Designing a minibinder against alkyl hydroperoxide reductase

The target was alkyl hydroperoxide reductase from Bacteroidota, or possibly one domain of it: MVVFYRGLHCPVCKKHLQQLHELIPAFEERGVNVVAVSMDTEKRARLSRKDWELPNLILGYELSKESAVEWGLYLSEAVKDGEPAVFSEPGLFLIDNKNEVYYSNINSNPWGRPYLPTFVKAVDYIVKSGYPARGEMI

The starting binder was: MRELLKSFARNGKDEEGFKRFKEEVRKLAKELLGDIDPNSPEYRRKANRLIILFFASYGSIIRKILKKDDDAYWFLQREMQKIFFGQ

Here is the predicted structure of the unmutated complex.
């Protein structure tokens, strides 16, 4: 599972990633590895891991603008001091063992992301029932 | 690569292991991206995606490395970035 977040400047992302961090064992028990990724520098990712108390969460960093667009993420420009010039808005992706997207949730803003305790149960159902990827009508 | 990552998870930092890790990552970059212009948008997309999927695919072992030796964990990430995007 790949979780895109806005970066160190986002306090709402802090809460979401702290909850994700607590649920890592639950996801891994269901065969789901968890990584969180931002466009932040290594220095900012280190600060997020330290200041947000995420010692067990893999934080990817330096997500390229080109990669973020290919994932389908929204991009934002800074609107206040302390924001990066450009950063990605949130996304959550379940990736299968063939590196194909099974599930995607893409937000233009940091609010209303998947509620992770309920999403763990959805993963449990998907794995046990073999529920197919949806959204096939394009 | 899996056995090398397991060694880091057991033993932490290992200078010979880091040399082997860099060699294996260079081989991976050449095999998967060697025919793509490294200055192109296509390269940046594919390289960044491969790094993300590497850490996702080996996520459980890498999380054990992170718990065992924090410096080794950040080294692995930094060296992958350097090798794929140049230094």
């Amino acid at each position: 599972m790949v979780v895109f977040y806005r970066g160190l400047h986002c306090p709402v992302c802090k809460k979401h990633l702290q909850q994700l961090h607590e649920l890592i064992p639950a996801f891994e028990e269901r065969g789901v590895n968890v990584v969180a990724v931002s466009m932040d520098t290594e220095k900012r990712a280190r600060l997020s891991r330290k200041d947000w108390e995420l010692p067990n969460l893999i934080l990817g960093y330096e997500l390229s603008k080109e990669s973020a667009v290919e994932w389908g993420l929204y991009l934002s420009e800074a609107v206040k001091d302390g924001e990066p010039a450009v950063f990605s808005e949130p996304g959550l992706f379940l990736i299968d063992n063939k590196n194909e997207v099974y599930y995607s949730n893409i937000n233009s803003n940091p609010w209303g992301r998947p509620y992770l305790p309920t999403f763990v149960k959805a993963v449990d159902y998907i794995v046990k029932s073999g529920y197919p990827a949806r959204g096939e009508m394009i | 690569m899996r056995e090398l990552l397991k060694s880091f998870a057991r033993n932490g930092k290992d200078e010979e292991g880091f040399k082997r890790f860099k060699e294996e990552v260079r081989k991976l970059a050449k095999e998967l991206l060697g025919d793509i212009d490294p200055n192109s948008p296509e390269y940046r997309r594919k390289a960044n995606r491969l790094i993300i999927l590497f850490f996702a695919s080996y996520g459980s072992i890498i999380r054990k490395i992170l718990k065992k030796d924090d410096d080794a964990y950040w080294f692995l990430q930094r060296e992958m970035q350097k090798i794929f995007f140049g230094q």

Every structure and binding outcome described here was predicted computationally, not measured.

The first mutant carried Ser60Asn in the binder's helix 3, where serine had only grazed target Glu28 and Asn33. Bearing this swap, the binder was predicted to bind less strongly. Asparagine settled against target Asn33, while binder Leu66 lost touch with target Arg49. The larger side chain may have nudged the helix out of position.

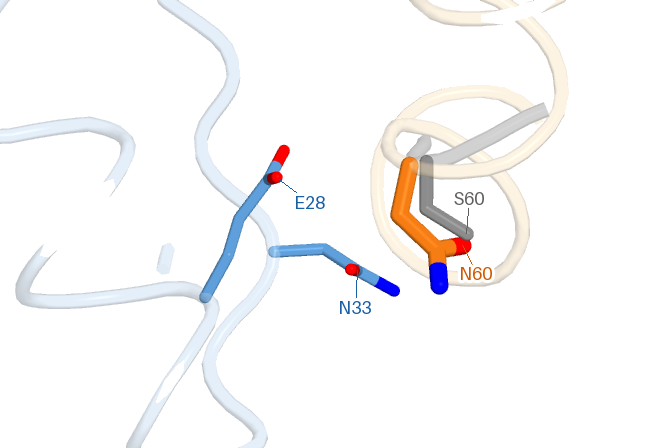
Ser60Asn beside target Glu28 and Asn33, with the old side chain gray, the new one orange and target residues blue. These views use one predicted model apiece and draw its polar contacts as dashes; the discussion ignores those that don't recur across predictions.

The next mutant paired Ile52Leu with Leu66Phe in helix 3. Ile52 had nestled against target Val2, Phe4 and Val37, and Leu66 against target Arg49. Our model suggested that the pair hindered recognition of the target. Leu52 traded target Val2 for Trp71, Phe66 found no steady partner, and binder Asn48 lost its hydrogen bonds to the target backbone. Either swap could have been responsible.

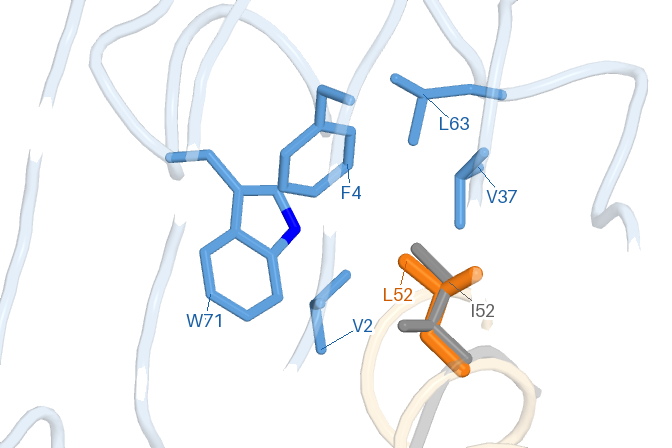
Ile52Leu among target Val2, Phe4, Val37 and Trp71.

Ile52Leu was then tried alone against the same hydrophobic strand residues. With it in place, the modelled binder appeared to underperform the running best, still the starting design. Leucine kept those contacts and reached target Trp71, but binder Asn48 lost its hydrogen bond to target Ser67. Isoleucine branches closer to the backbone, and that shape perhaps seated the helix better.

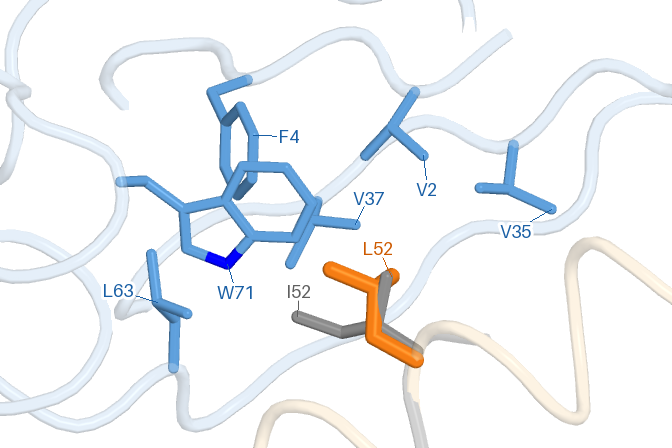
Ile52Leu with target Val2, Phe4, Val35, Val37 and Trp71.

Gly59Asn added a side chain where helix 3 had skimmed target Asn33 and Ile58. Predicted binding by this variant trailed that of the running best. Asparagine met target Asn33 and hydrogen-bonded to the Val34 backbone, but binder Asn48 lost bonds to target Glu62 and Ser67. Glycine may have allowed a closer approach.

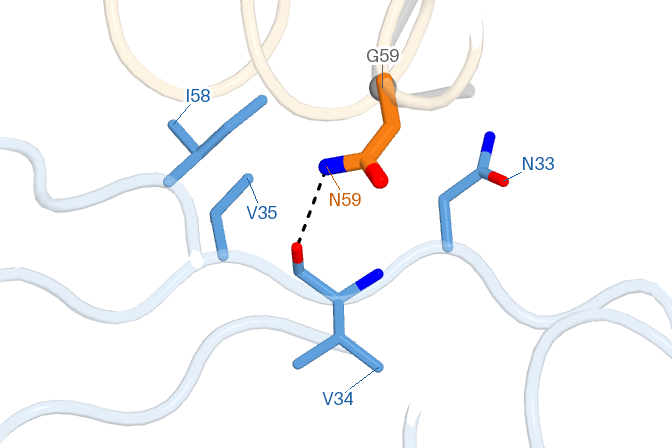
Gly59Asn near target Asn33, Val34 and Ile58.

Leu66Phe, alone this time, replaced the leucine resting on target Arg49. By the prediction, it probably impaired binding. The ring only brushed that arginine, which now met binder Tyr73 and Trp74, and hydrogen bonds to target Ser67 and Tyr61 disappeared. A rigid aromatic group seemed to fit poorly here.

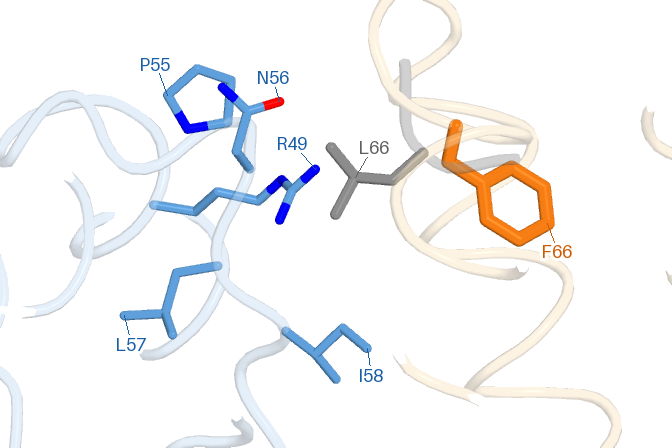
Leu66Phe near target Arg49, Pro55 and Asn56.

Arg44Gln and Leu66Ala came together in helix 3, where Arg44 had formed a salt bridge with target Glu66 and Leu66 had leaned on target Arg49. Bearing both swaps, the binder was predicted to bind with roughly unchanged strength, and neither was kept. Both new residues made little contact. Binder Tyr73 and Trp74 closed on target Arg49, possibly compensating.

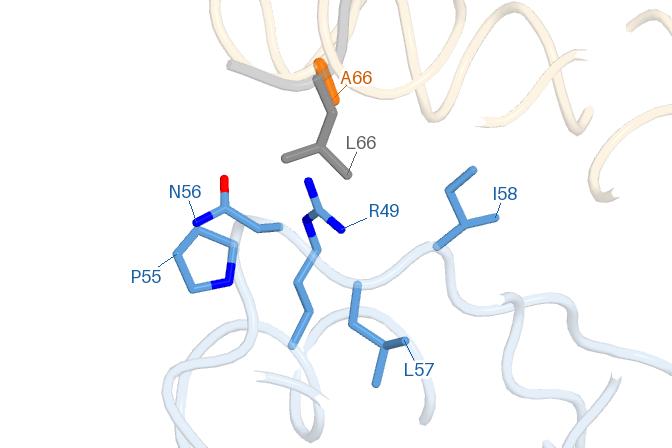
Leu66Ala near target Arg49, Asn56 and Ile58.

Arg49Met changed the binder's own Arg49, which lay in helix 3 against target Trp71. Our model suggested that it did not affect recognition, and the starting design remained the running best. Methionine touched target Trp71 and Glu70. The arginine's hydrocarbon stem, which methionine roughly mimics, may have mattered more than its charge.

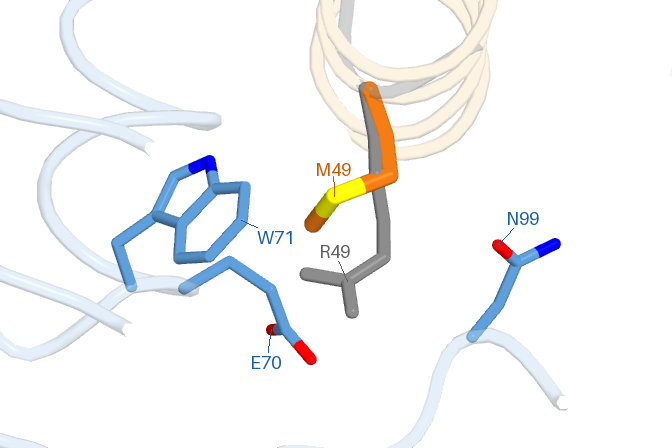
Arg49Met beside target Glu70, Trp71 and Asn99.

Phe55Leu in helix 3 was combined with Asp70Glu in the following loop. Phe55 had covered target Ile58, and Asp70 had formed a salt bridge with target Arg49. With both in place, the modelled binder appeared to outbind the running best, and both were carried forward. Leucine retained the Ile58 contact, while the longer glutamate kept the bridge and also lay along the arginine. Binder Arg63 and Leu66 gained contacts with target Ile58 and Asn56, respectively. The fit seemed snugger, though neither swap could be credited separately.

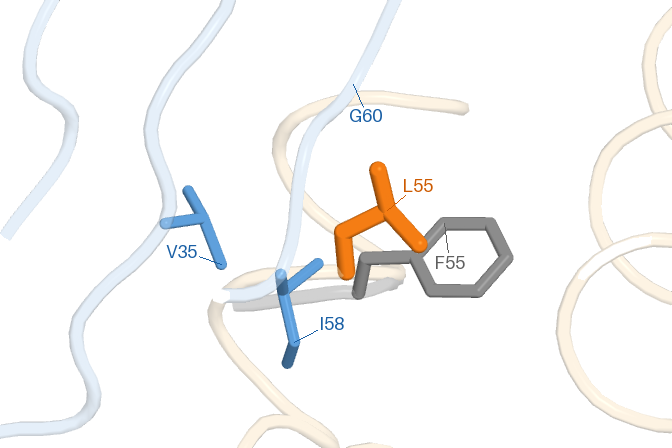
Phe55Leu with target Val35, Ile58 and Gly60.

Leu53Asn in helix 3 came with Gln81Glu in helix 4. Leu53 had touched target Asn99, and Gln81 had hydrogen-bonded to the backbone of target Tyr61. Computed binding by this variant resembled that of the running best, so it was set aside. Asn53 scarcely reached Asn99, and Glu81 rested on target Glu62. Binder Gln77 switched its hydrogen bond from the backbone of target Leu59 to that of Tyr61, perhaps cushioning the change.

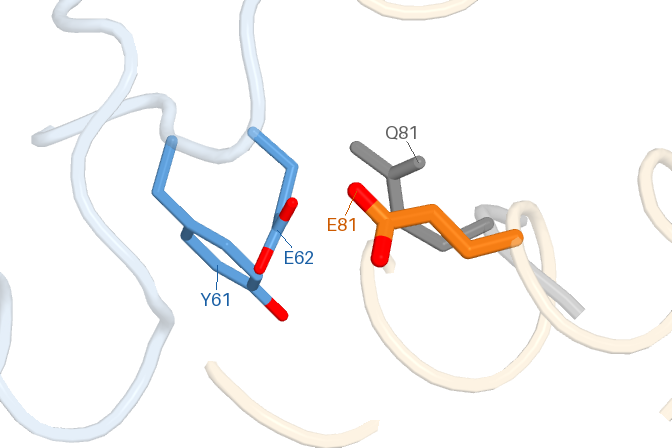
Gln81Glu beside target Tyr61 and Glu62.

Asn48Glu and Glu70Asn followed. In helix 3, Asn48 had hydrogen-bonded to target Ser67 and the backbone of Glu62 and Ser64; the binder's loop residue Glu70 had paired with target Arg49. By the prediction, the swaps probably made no difference to binding, and they were not retained. Glu48 bonded to both serines, while Asn70 replaced the salt bridge with a hydrogen bond. A gain at one site could have masked a loss at the other.

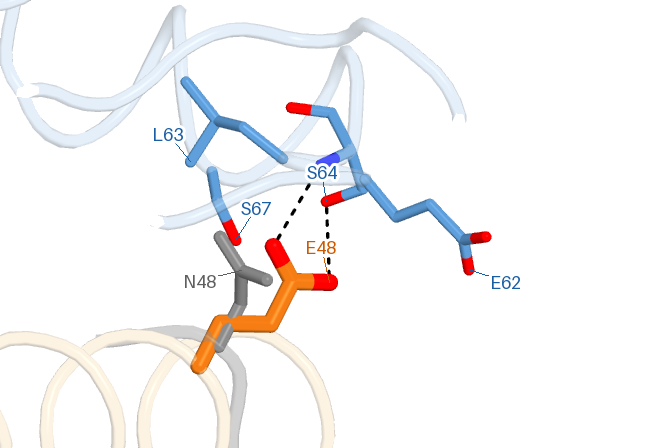
Asn48Glu near target Glu62, Ser64 and Ser67.

Arg44Met and Glu70Gly replaced binder residues that had formed salt bridges with target Glu66 and Arg49, respectively. Bearing these swaps, the binder was expected to bind less strongly. Methionine still touched Glu66, but glycine made no lasting contact. Each bridge had been lost before in a tolerated pair, so the cost may have come from losing both, or from a floppier, disengaged loop.

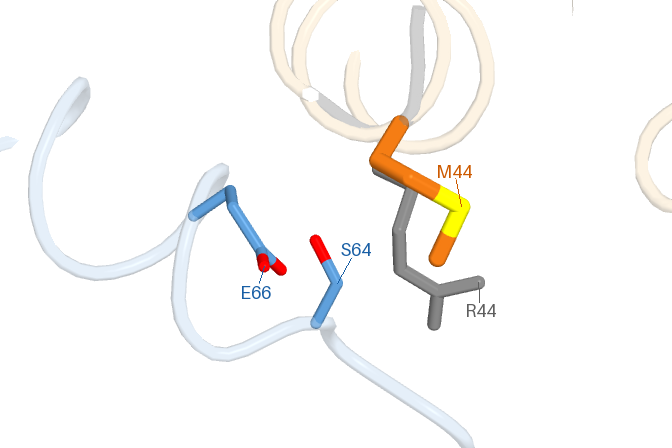
Arg44Met beside target Ser64 and Glu66.

Arg49Pro and Leu66Gln altered helix 3, where binder Arg49 had met target Trp71, and Leu66 had met target Arg49 and Asn56. Our model suggested that the pair hindered recognition. Proline still touched Trp71, and glutamine hydrogen-bonded to the backbone of target Pro55 and Leu57. Proline lacks the amide hydrogen a helix needs and may have distorted this one, although its effect was not isolated.

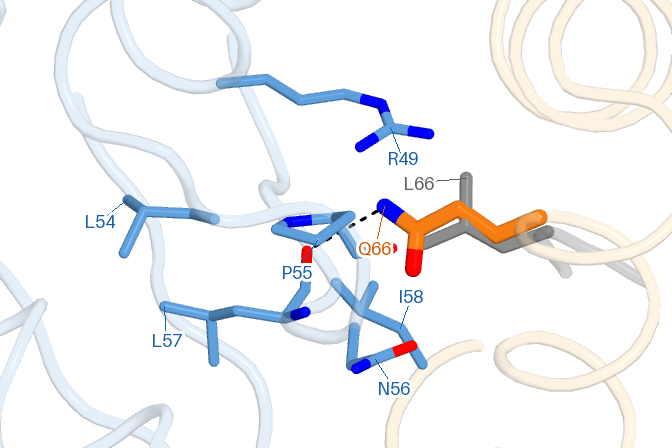
Leu66Gln near target Arg49, Pro55, Asn56 and Leu57.

Trp74His changed a helix 4 residue that had spanned target Glu42, Ala45, Arg46 and Tyr61. With histidine in place, the modelled binder appeared to underperform the running best. The smaller ring kept Arg46 and hydrogen-bonded to Tyr61, but no longer reached Glu42 or Ala45. The polar bond apparently could not replace tryptophan's broad surface.

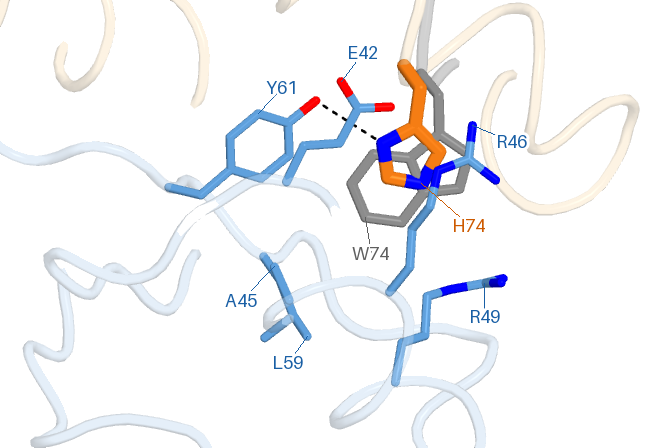
Trp74His among target Glu42, Ala45, Arg46 and Tyr61.

Tyr73Asp altered the neighbouring position, where tyrosine had lain on target Ile58 and hydrogen-bonded to the Leu59 backbone. Predicted binding by this variant surpassed that of the running best, and the swap was kept. Aspartate preserved the backbone bond and added a salt bridge with target Arg49. Binder Asp71 also paired with target Arg46, and Trp74 reached target Leu59. A short acidic side chain likely suited this positively charged patch.

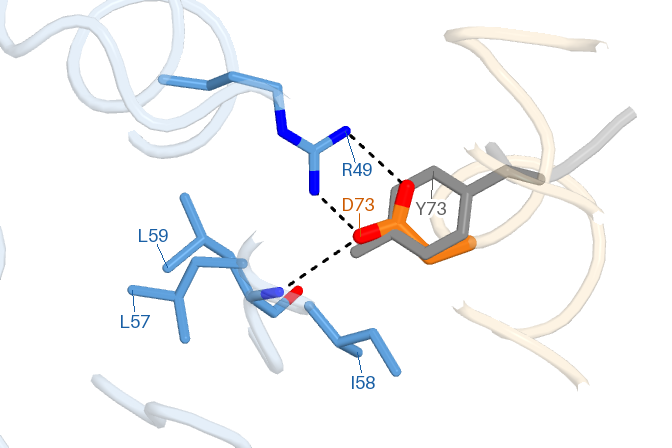
Tyr73Asp with target Arg49, Ile58 and Leu59.

Arg49Tyr and Leu66Ala replaced the binder arginine on target Trp71 and the leucine on target Arg49 and Asn56. By the prediction, they probably impaired binding. Tyrosine stayed against Trp71, but alanine had no stable partner, and binder Glu70 and Asp73 lost hydrogen bonds to target Arg49 and Leu59. Since Leu66Ala had been tolerated earlier, the tyrosine or the changed surroundings may have contributed.

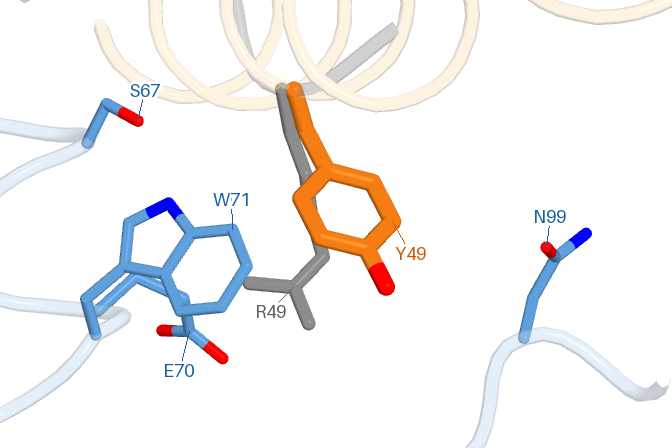
Arg49Tyr near target Ser67, Glu70, Trp71 and Asn99.

Arg49Phe alone then replaced that same arginine facing target Trp71. Bearing it, the binder was predicted to bind about as strongly as before, and arginine stayed. Phenylalanine kept the Trp71 contact with no changes elsewhere, again suggesting that the charge was dispensable.

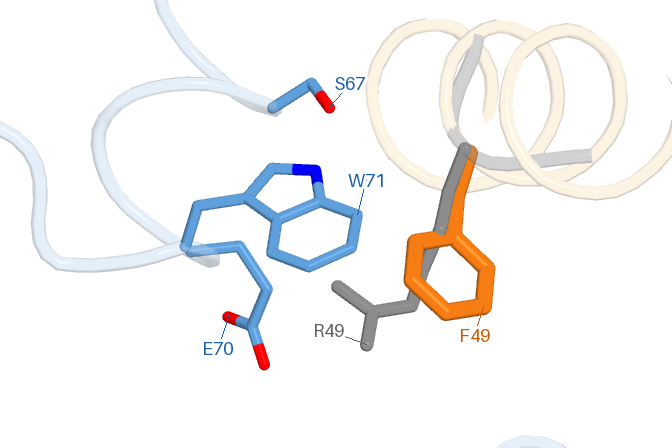
Arg49Phe beside target Ser67, Glu70 and Trp71.

Arg45Ile was paired with Asn48Glu in helix 3. Arg45 had touched target Glu66 and formed a salt bridge with target Glu70, while Asn48 had engaged target Glu62, Leu63, Ser64 and Ser67. Our model suggested that the pair enhanced recognition, and it became the running best. Isoleucine lay against both target glutamates, Glu66 and Glu70, and Glu48 hydrogen-bonded to both serine side chains and the Ser64 backbone. A carboxylate is a good hydrogen-bond acceptor, which may have helped offset the salt bridges lost from binder positions 44 and 45. Neither swap was tested alone, so the gain belonged to the pair.

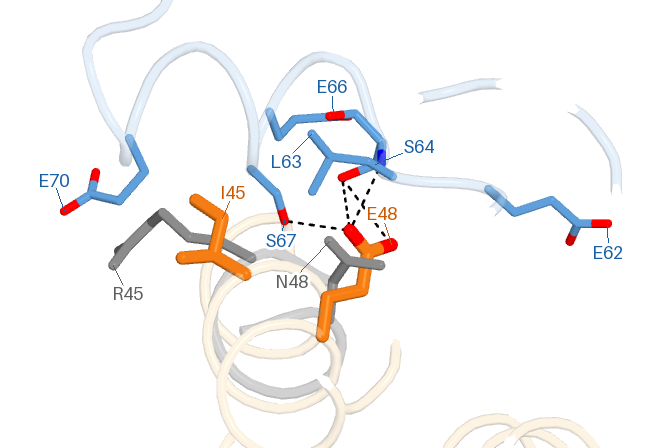
Asn48Glu and Arg45Ile with target Ser64, Glu66, Ser67 and Glu70.

Leu55Glu and Arg63Glu also fell in helix 3. Leu55 had covered target Ile58; Arg63 had touched target Ile24 and Asn56 and formed a salt bridge with Glu28. With both swaps in place, the modelled binder appeared to fall far short of the running best. Glu55 remained on Ile58, while Glu63 lost its partners and only grazed target Arg49. Placing charge on a hydrophobic surface and reversing a salt-bridge partner could both have been costly.

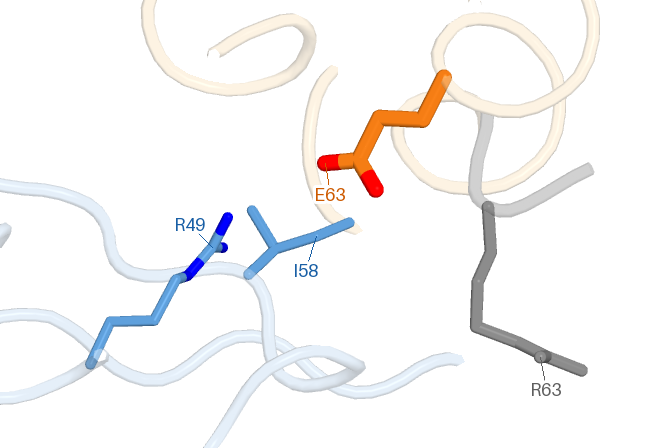
Arg63Glu near target Arg49 and Ile58, with the old binder laid onto the new pose.

The best design overall carried Arg45Ile, Asn48Glu, Phe55Leu, Asp70Glu and Tyr73Asp, and was predicted to bind far better than the start: MRELLKSFARNGKDEEGFKRFKEEVRKLAKELLGDIDPNSPEYRIKAERLIILFLASYGSIIRKILKKDEDADWFLQREMQKIFFGQ

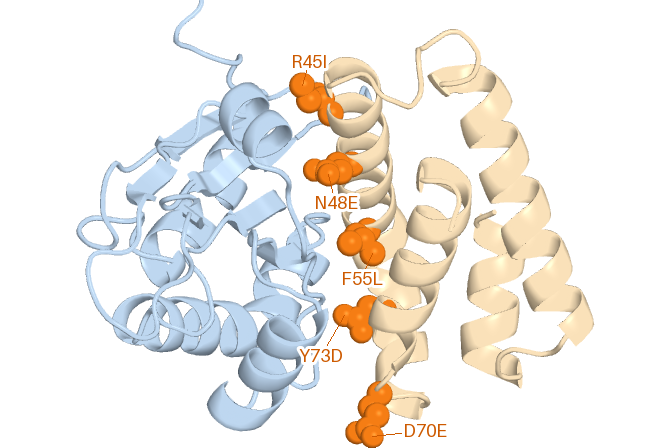
The final complex, with the target pale blue, the binder pale orange and side chains that differ from the start as orange spheres.

Against this target, the predictions favored a hydrophobic centre on the binder's helix 3: isoleucine at 52 on target Val2, Phe4, Val37 and Trp71, with Leu55 and Ile62 on target Ile58. Around it, they favored binder Glu48 facing target Ser64 and Ser67 when accompanied by Ile45, and Arg63 opposite target Glu28. In the binder's loop and helix 4, they favored acidic residues at 70, 71 and 73 near target Arg46 and Arg49, beside a broad tryptophan at 74.

Binder position 49 tolerated methionine or phenylalanine. The predictions disfavored asparagine in place of the small residues at 59 and 60, leucine at 52, phenylalanine at 66 and histidine at 74. On the evidence of paired swaps only, they also argued against proline at 49, glycine at 70 and, above all, glutamates at 55 and 63 together.